# Fitting a nanobody to a helical face of a YafQ toxin

This site on a Bacteroidales YafQ family toxin, from a type II toxin-antitoxin system, posed a mixed chemical problem. Its helices placed greasy side chains beside glutamates, so a binder had to cover nonpolar surface while accommodating negative charge.

Target: MKTLKITTQFKKDLKRYKNRTKVIEKLEFILGLLQNELPIPEENKPHPLTGNYRGHMECHVENDTLLIWWDKESDIIKLVRFGTHSELF

Starting nanobody: EVQLVESGGGLVQPGRSLTLSCAASGFTAGRMKMGWYRQAPGKQRELVAAISLLFEDYADSVKGRFTISRDNAKNSIYLQMNSLRPEDTALYYCAARPYIEEPYYWGQGTQVTVSS

Here is the predicted structure of the unmutated complex.
Amino acid sequence: MKTLKITTQFKKDLKRYKNRTKVIEKLEFILGLLQNELPIPEENKPHPLTGNYRGHMECHVENDTLLIWWDKESDIIKLVRFGTHSELF
Amino acid sequence: EVQLVESGGGLVQPGRSLTLSCAASGFTAGRMKMGWYRQAPGKQRELVAAISLLFEDYADSVKGRFTISRDNAKNSIYLQMNSLRPEDTALYYCAARPYIEEPYYWGQGTQVTVSS
Repeated sequence: MKTLKITTQFKKDLKRYKNRTKVIEKLEFILGLLQNELPIPEENKPHPLTGNYRGHMECHVENDTLLIWWDKESDIIKLVRFGTHSELF
Repeated sequence: EVQLVESGGGLVQPGRSLTLSCAASGFTAGRMKMGWYRQAPGKQRELVAAISLLFEDYADSVKGRFTISRDNAKNSIYLQMNSLRPEDTALYYCAARPYIEEPYYWGQGTQVTVSS
């Protein structure tokens, strides 16, 4: 079981979605999978990123929201960004 | 089979503290939203505290006095209740929700009575 590390920027990103109950519920489901080292479903399209986020992973949470995380540290999943493509890129 | 077993209730004087425990079996506590609810006689069941992967949440009436925590090694959650008041008297329930669309699972409850 891995530890979730919440970055300051992720916390800020998350505030926009605090009252979006369905979005938060789906996000927490995916975070549960990551914490327990279980595969993310293919419909969420998990994949590595390039450019400024080289080495980071991304998946879709709802149709238009994305989760970006870093999993290269032992026993840690670092939560980096959450939001729509336009908000994050 | 999902089971939730509460313990730690009792009769205490105002201003004292209690710790409630909820032992979970049939699932891993870290994979669920879990929480404490309470129901006083003649009232509706209300949320006291909840713990998820992202948030801890508290009813306004208990903020600063109660603390929810989780121990994944013991597959348990806890409610530390400080500065207890007579209005905290209720049957306290542990609850768990494994997924977005599944119903909550409920324990049988543990009675907390705050009286002089």

All structures and binding outcomes here were computed, not measured. Numbering is sequential along each chain rather than by an antibody scheme, and every mutation belongs to the binder.

Initially, the binder's CDR2 laid Leu53, Leu54 and Phe55 across the target's nonpolar patch, with Ser52 hydrogen-bonded to target Glu28. In CDR1, Arg31 touched target Asn36. In CDR3, Arg97 formed a salt bridge with target Glu25, and Tyr99 met target Phe29.

## Trial 1

The mutations p.Ser52Asp, p.Leu54Phe and p.Phe55Thr replaced the hydrogen-bond partner of target Glu28 and both residues covering target Leu14. The variant was inferior to the start by the score. It could not be placed reliably, perhaps partly because aspartate repelled the glutamate.

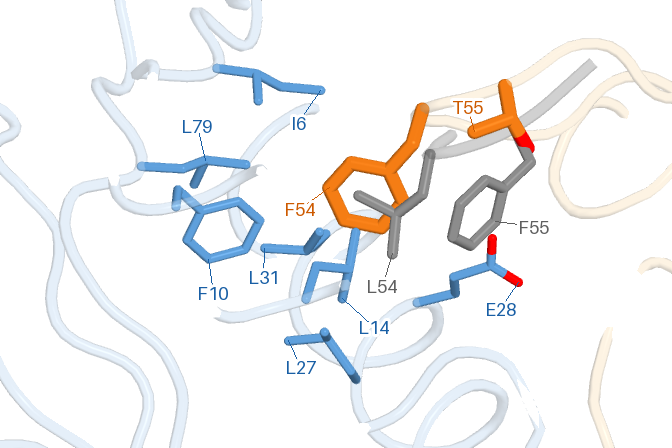
Here p.Leu54Phe and p.Phe55Thr are overlaid on the earlier pose, with old side chains gray, new ones orange, and target residues, including Leu14 and Glu28, blue. Each close-up shows one of several predicted models, with close polar atoms joined by dashes; some don't hold up in repeat predictions, and the text doesn't count them.

## Trial 2

Alone, p.Leu54Lys changed a leucine nestled against target Leu14, Leu27, Glu28 and Leu31. This was expected to hurt, and no dependable pose emerged. Despite the nearby glutamate, burying a charge among leucines was probably costly.

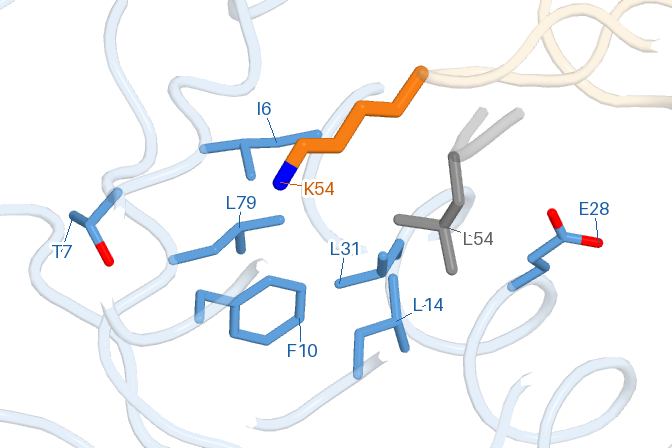
The p.Leu54Lys variant is overlaid on the earlier pose near target Leu14, Glu28 and Leu31.

## Trial 3

Next, p.Leu53Met altered the residue touching target Leu4 and Leu31. The design was superior by the score and became the current lead. Met53 kept both contacts, while binder Ile100 gained one with target Gly32. The flexible, unbranched methionine may have let the loops settle more closely.

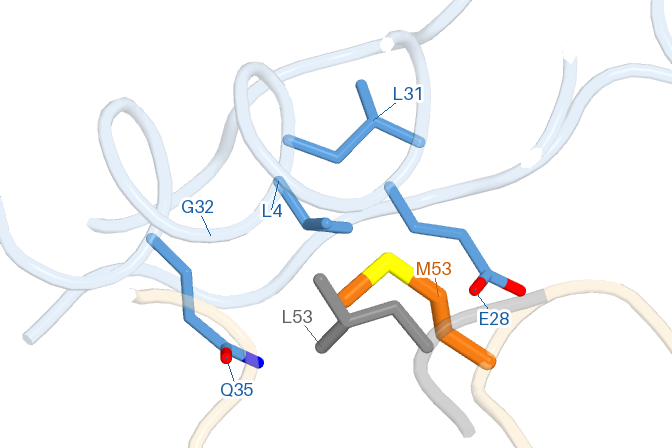
The p.Leu53Met mutation appears beside target Leu4, Leu31 and Gly32.

## Trial 4

Together, p.Ser52Ala and p.Leu54Trp removed the hydroxyl bonded to target Glu28 and enlarged the residue among the target's leucines. The pair was expected to hurt badly. Its placement was uncertain, plausibly reflecting a lost hydrogen bond, an oversized ring or both.

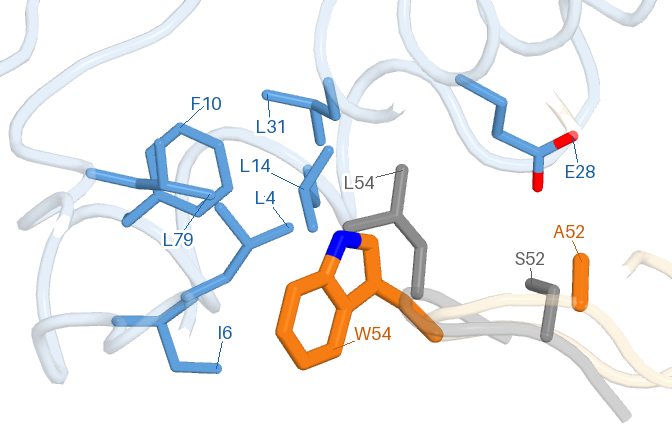
Target Phe10, Leu14 and Glu28 are drawn with p.Leu54Trp and p.Ser52Ala.

## Trial 5

Here p.Arg31Gln changed a residue now touching target Met1 and Gln35, and p.Leu54Arg changed the neighbor of target Leu27. The result was far inferior by the score, with no trustworthy pose. Charge at binder position 54 was a likely cause, though not isolated here.

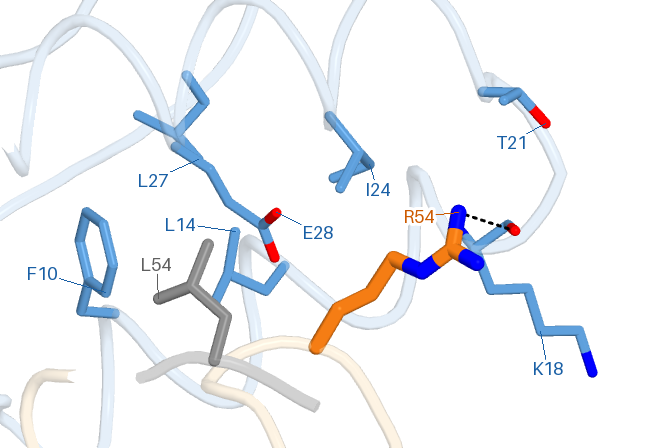
The p.Leu54Arg mutation is shown with target Leu14, Ile24 and Glu28.

## Trial 6

With p.Leu54Asp, the side chain against target Leu14, Leu27, Glu28 and Leu31 became acidic. This was expected to hurt severely, and the binding geometry was unresolved. Aspartate roughly shares leucine's shape, which suggested that desolvation and repulsion from target Glu28 were responsible.

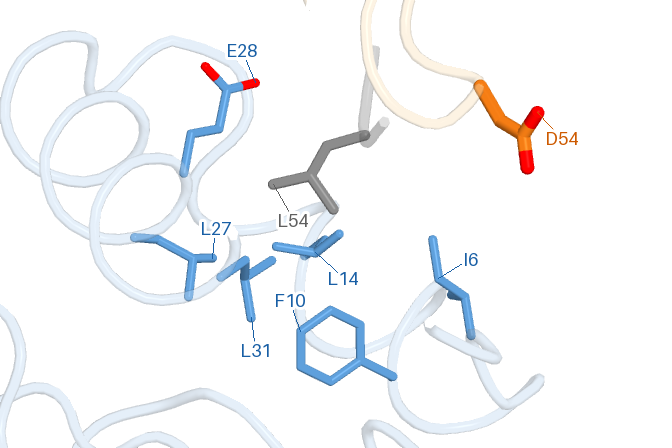
The p.Leu54Asp variant is laid onto the earlier pose beside target Leu27, Glu28 and Leu31.

## Trial 7

The pair p.Ser52His and p.Leu54Ile enlarged the partner of target Glu28 and moved the branch point of the residue facing the target's leucines. It proved far inferior by the score and yielded no reliable arrangement. Greasiness was preserved, so shape at either position may have mattered.

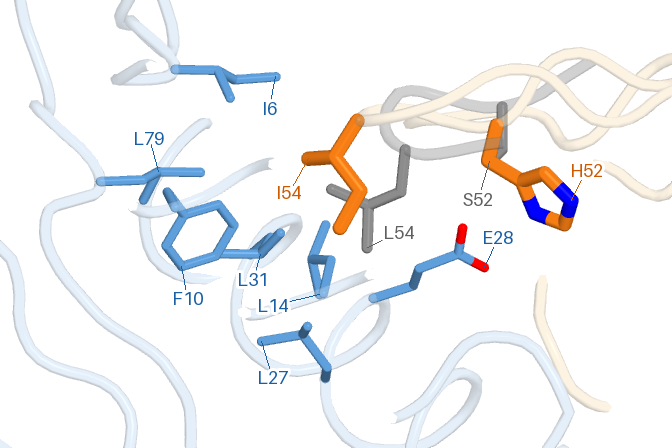
Target Leu14, Glu28 and Leu31 accompany p.Leu54Ile and p.Ser52His.

## Trial 8

This trial combined p.Arg31Thr, p.Tyr99Asn and p.Glu101Leu. In the current lead, Arg31 touched target Met1 and Gln35, Tyr99 rested against target Glu28, and Glu101 had no consistent partner. The combination was expected to hurt greatly. Neither Thr31 nor Asn99 held a contact, Leu101 only grazed target Phe29, and binder Ile100 lost target Gly32 and Leu33. The shorter side chains probably left both loops less supported.

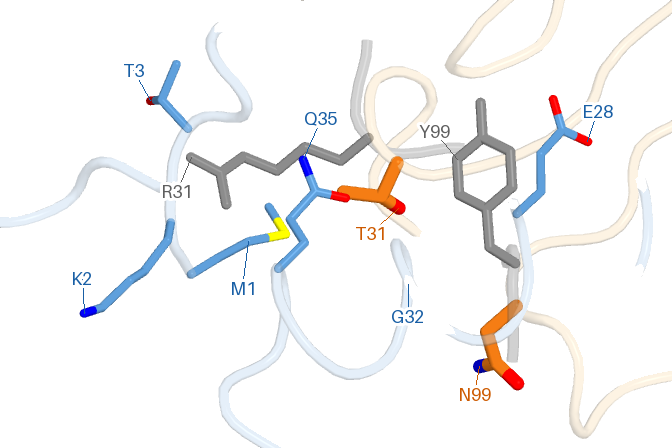
The mutations p.Arg31Thr and p.Tyr99Asn appear with target Met1, Glu28 and Gln35.

## Trial 9

In CDR2, p.Leu54Met changed the contact with the target's leucines, and p.Phe55Glu replaced a ring against target Leu14, Lys18 and Ile24. By the score, this was far inferior. No convincing pose formed, possibly because glutamate gave up nonpolar coverage near an acidic helix.

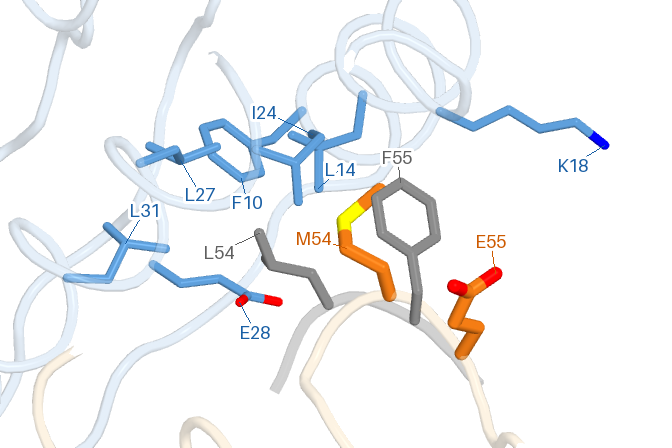
Target Leu14, Lys18 and Ile24 are shown around p.Leu54Met and p.Phe55Glu.

## Trial 10

The mutations p.Ser52Asn, p.Phe55Tyr and p.Glu101Trp changed, respectively, the partner of target Glu28, the ring over target Ile24, and an unengaged residue. They were expected to hurt substantially. Every side chain grew, so crowding was conceivable, but the pose was too uncertain to tell.

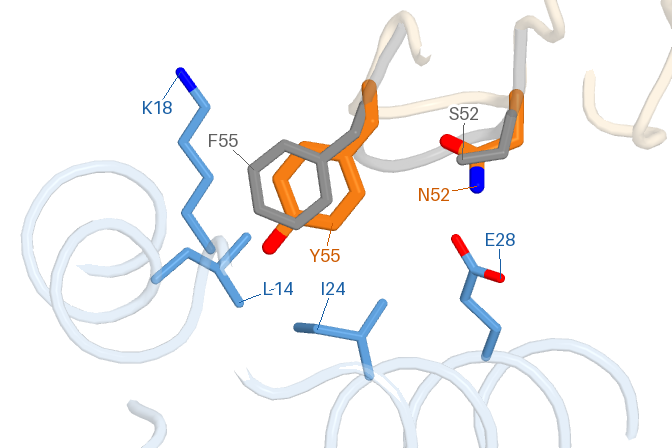
Both p.Phe55Tyr and p.Ser52Asn are overlaid on the earlier pose near target Ile24 and Glu28.

## Trial 11

Next came p.Ala29Val, at a position without lasting contacts, and p.Ile100Thr, against target Phe29, Gly32 and Leu33. Superior by the score, this became the current lead. Val29 stayed unengaged, Thr100 kept the same neighbors, and binder Arg31 gained a hydrogen bond to the backbone of target Lys2. Either mutation might have adjusted how the loops sat.

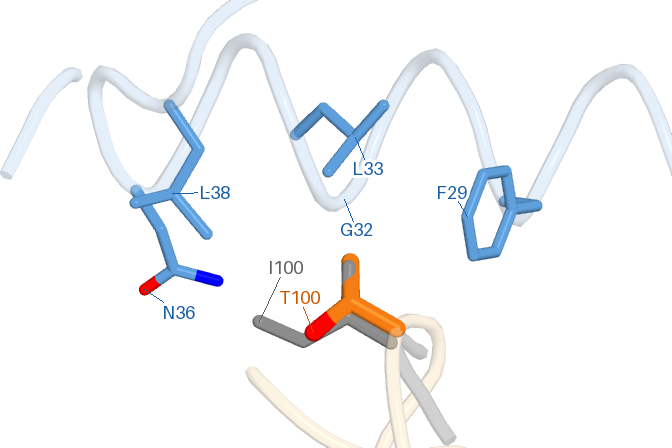
The p.Ile100Thr mutation is drawn beside target Phe29, Gly32 and Leu33.

## Trial 12

Valine entered through p.Leu54Val, among the target's leucines, and p.Thr100Val, over target Gly32. The pair was expected to hurt considerably. Val54 kept target Leu14 and Glu28 but lost Leu27 and Leu31, apparently lacking the reach. Val100 lost target Gly32, which binder Tyr99 picked up, and the bond to target Lys2 disappeared.

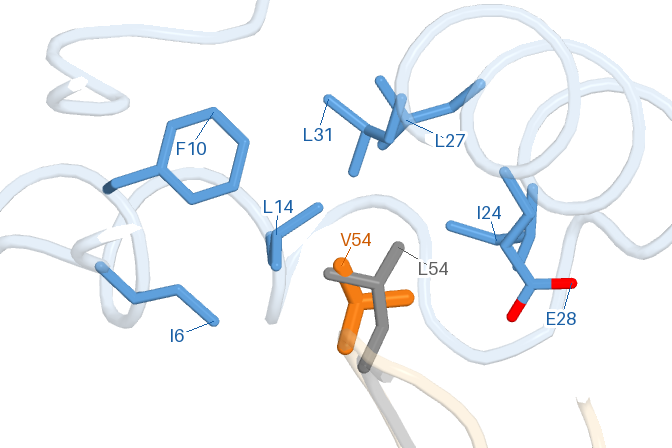
Target Leu14, Leu27 and Leu31 are shown with p.Leu54Val.

## Trial 13

Here p.Phe55Met replaced the ring against target Leu14, Lys18 and Ile24, while p.Asp57Gln neutralized an unengaged residue. The mutations were expected to help and joined the current lead.

Met55 lay against target Thr21, Ile24 and Glu25, and Gln57 brushed target Thr21 and Glu25. Binder Lys33 gained a salt bridge to target Glu25. Binder Leu54 added contact with target Ile24 and a hydrogen bond from its backbone to target Glu28, although Thr100 lost target Phe29. A more pliable side chain, less negative charge or both may have eased the approach to the acidic helix.

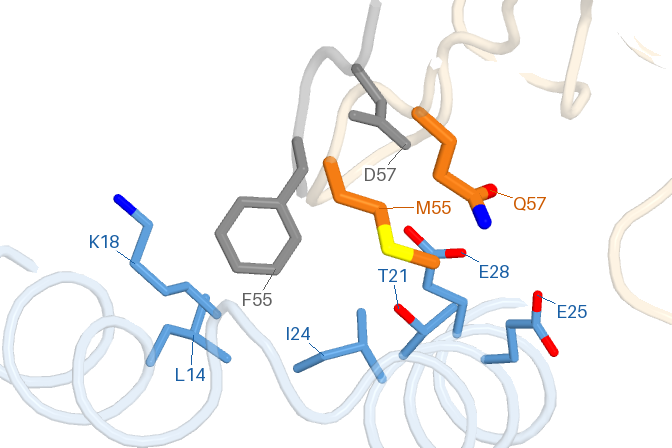
The mutations p.Phe55Met and p.Asp57Gln appear with target Thr21, Ile24 and Glu25.

## Trial 14

This trial joined p.Arg31Ile, p.Glu101Ser and p.Pro103Arg. Beforehand, Arg31 touched target Met1 and Gln35, Glu101 had reached target Phe29, and Pro103 lacked a regular partner. The variant was superior by the score and became the current lead. Ile31 kept only target Met1, Ser101 and Arg103 held no contacts, and binder Met55 lost target Glu25. The contacts did not explain the gain.

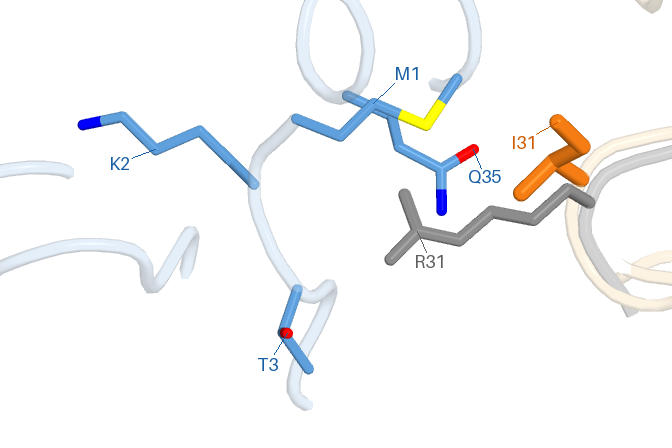
The p.Arg31Ile mutation is shown near target Met1 and Gln35.

## Trial 15

Rings arrived through p.Ile31Trp, beside target Met1, and p.Ser52His, at the hydrogen bond to target Glu28. They were expected to hurt sharply. Both kept their partners, but binder Leu54 lost target Ile24 and its backbone hydrogen bond, and Met55 lost target Thr21. Added bulk may have displaced CDR2.

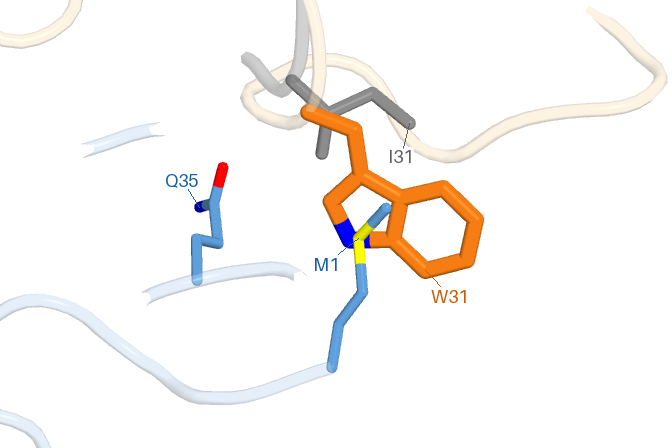
Target Met1 and Gln35 are drawn beside p.Ile31Trp.

## Trial 16

With p.Lys33Asn went the salt bridge to target Glu25, while p.Thr100Phe enlarged a residue touching target Gly32, Leu33 and, once again, Phe29. The design was far inferior by the score and had no dependable placement. Lost charge pairing or crowding against the helix could have been responsible.

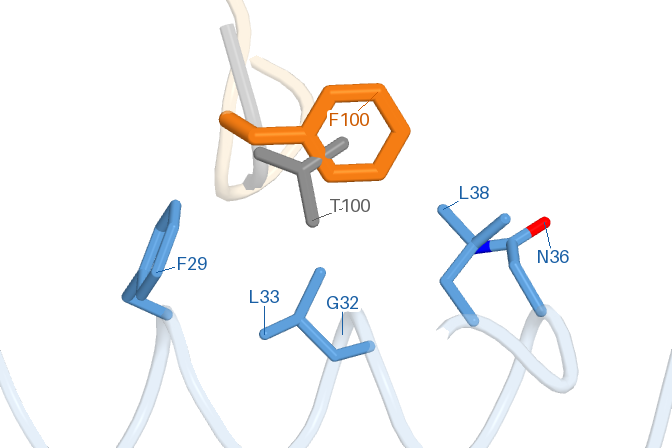
The p.Thr100Phe mutation appears with target Phe29, Gly32 and Leu33.

## Trial 17

Here p.Ile31Leu altered the contact with target Met1, while p.Ser52Asp and p.Tyr99His altered partners of target Glu28. The set was expected to hurt heavily, and its pose remained doubtful. As in trial 1, facing carboxylates were a plausible contributor.

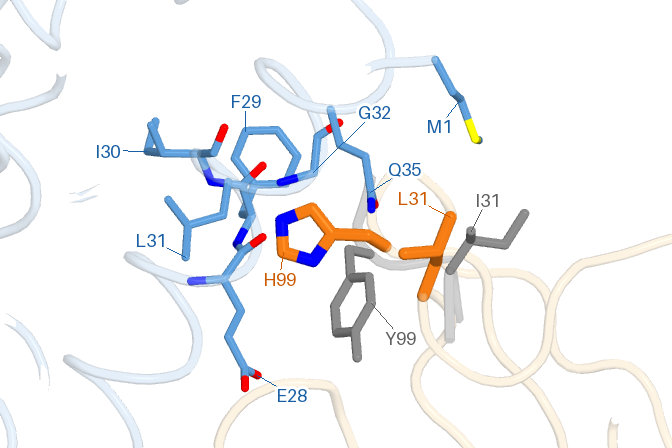
Both p.Ile31Leu and p.Tyr99His are laid onto the earlier pose near target Met1 and Glu28.

## Trial 18

The mutation p.Leu54Val shortened the residue contacting target Leu14, Ile24, Leu27, Glu28 and Leu31, and p.Met55Tyr replaced the neighbor of target Thr21 and Ile24. This was far inferior by the score. Val54 retained only target Leu14 and Glu28, again suggesting insufficient reach. Tyr55 turned to target Lys18, hydrogen-bonding to its backbone, and binder Lys33 switched from target Glu25 to Glu28.

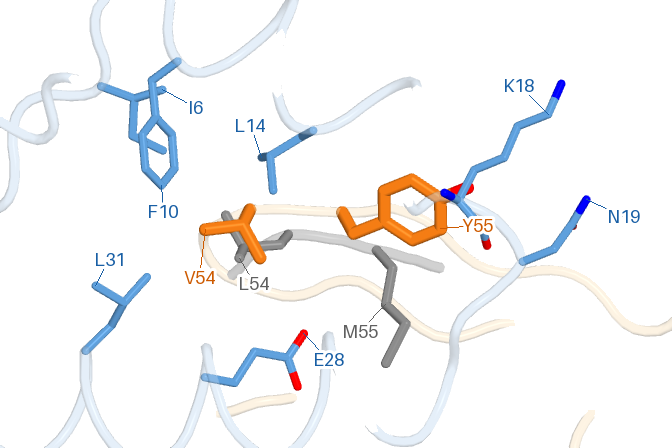
Target Leu14, Lys18 and Glu28 are shown with p.Leu54Val and p.Met55Tyr.

## What the predictions favor

The best design came from trial 14 and carried p.Ala29Val, p.Arg31Ile, p.Leu53Met, p.Phe55Met, p.Asp57Gln, p.Ile100Thr, p.Glu101Ser and p.Pro103Arg. It was far superior to the start by the score, with a confidently predicted interface.

Final nanobody: EVQLVESGGGLVQPGRSLTLSCAASGFTVGIMKMGWYRQAPGKQRELVAAISMLMEQYADSVKGRFTISRDNAKNSIYLQMNSLRPEDTALYYCAARPYTSERYYWGQGTQVTVSS

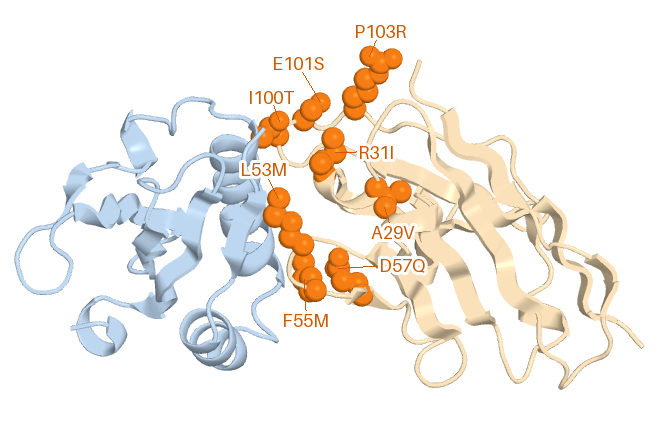
The final complex shows the target in pale blue and the binder in pale orange, with side chains changed from the start as orange spheres.

The predictions favored a nonpolar CDR2 centered on Leu54, reaching among the target's leucines and flanked by flexible Met53 and Met55. Of the retained mutations, only p.Leu53Met was tested alone. Around that core, small Ser52 hydrogen-bonded to target Glu28, aromatic Tyr99 lay against the same glutamate, and positive Lys33 paired with target Glu25. Compact Thr100 covered target Phe29, Gly32 and Leu33, while aliphatic Ile31 met target Met1.

The clearest thing to avoid was charge at binder position 54. Every other variant that replaced Leu54 or Ser52 was also disfavored, as were those that removed Lys33 or Tyr99 or put a ring at 31 or 100, although accompanying mutations left the individual blame uncertain.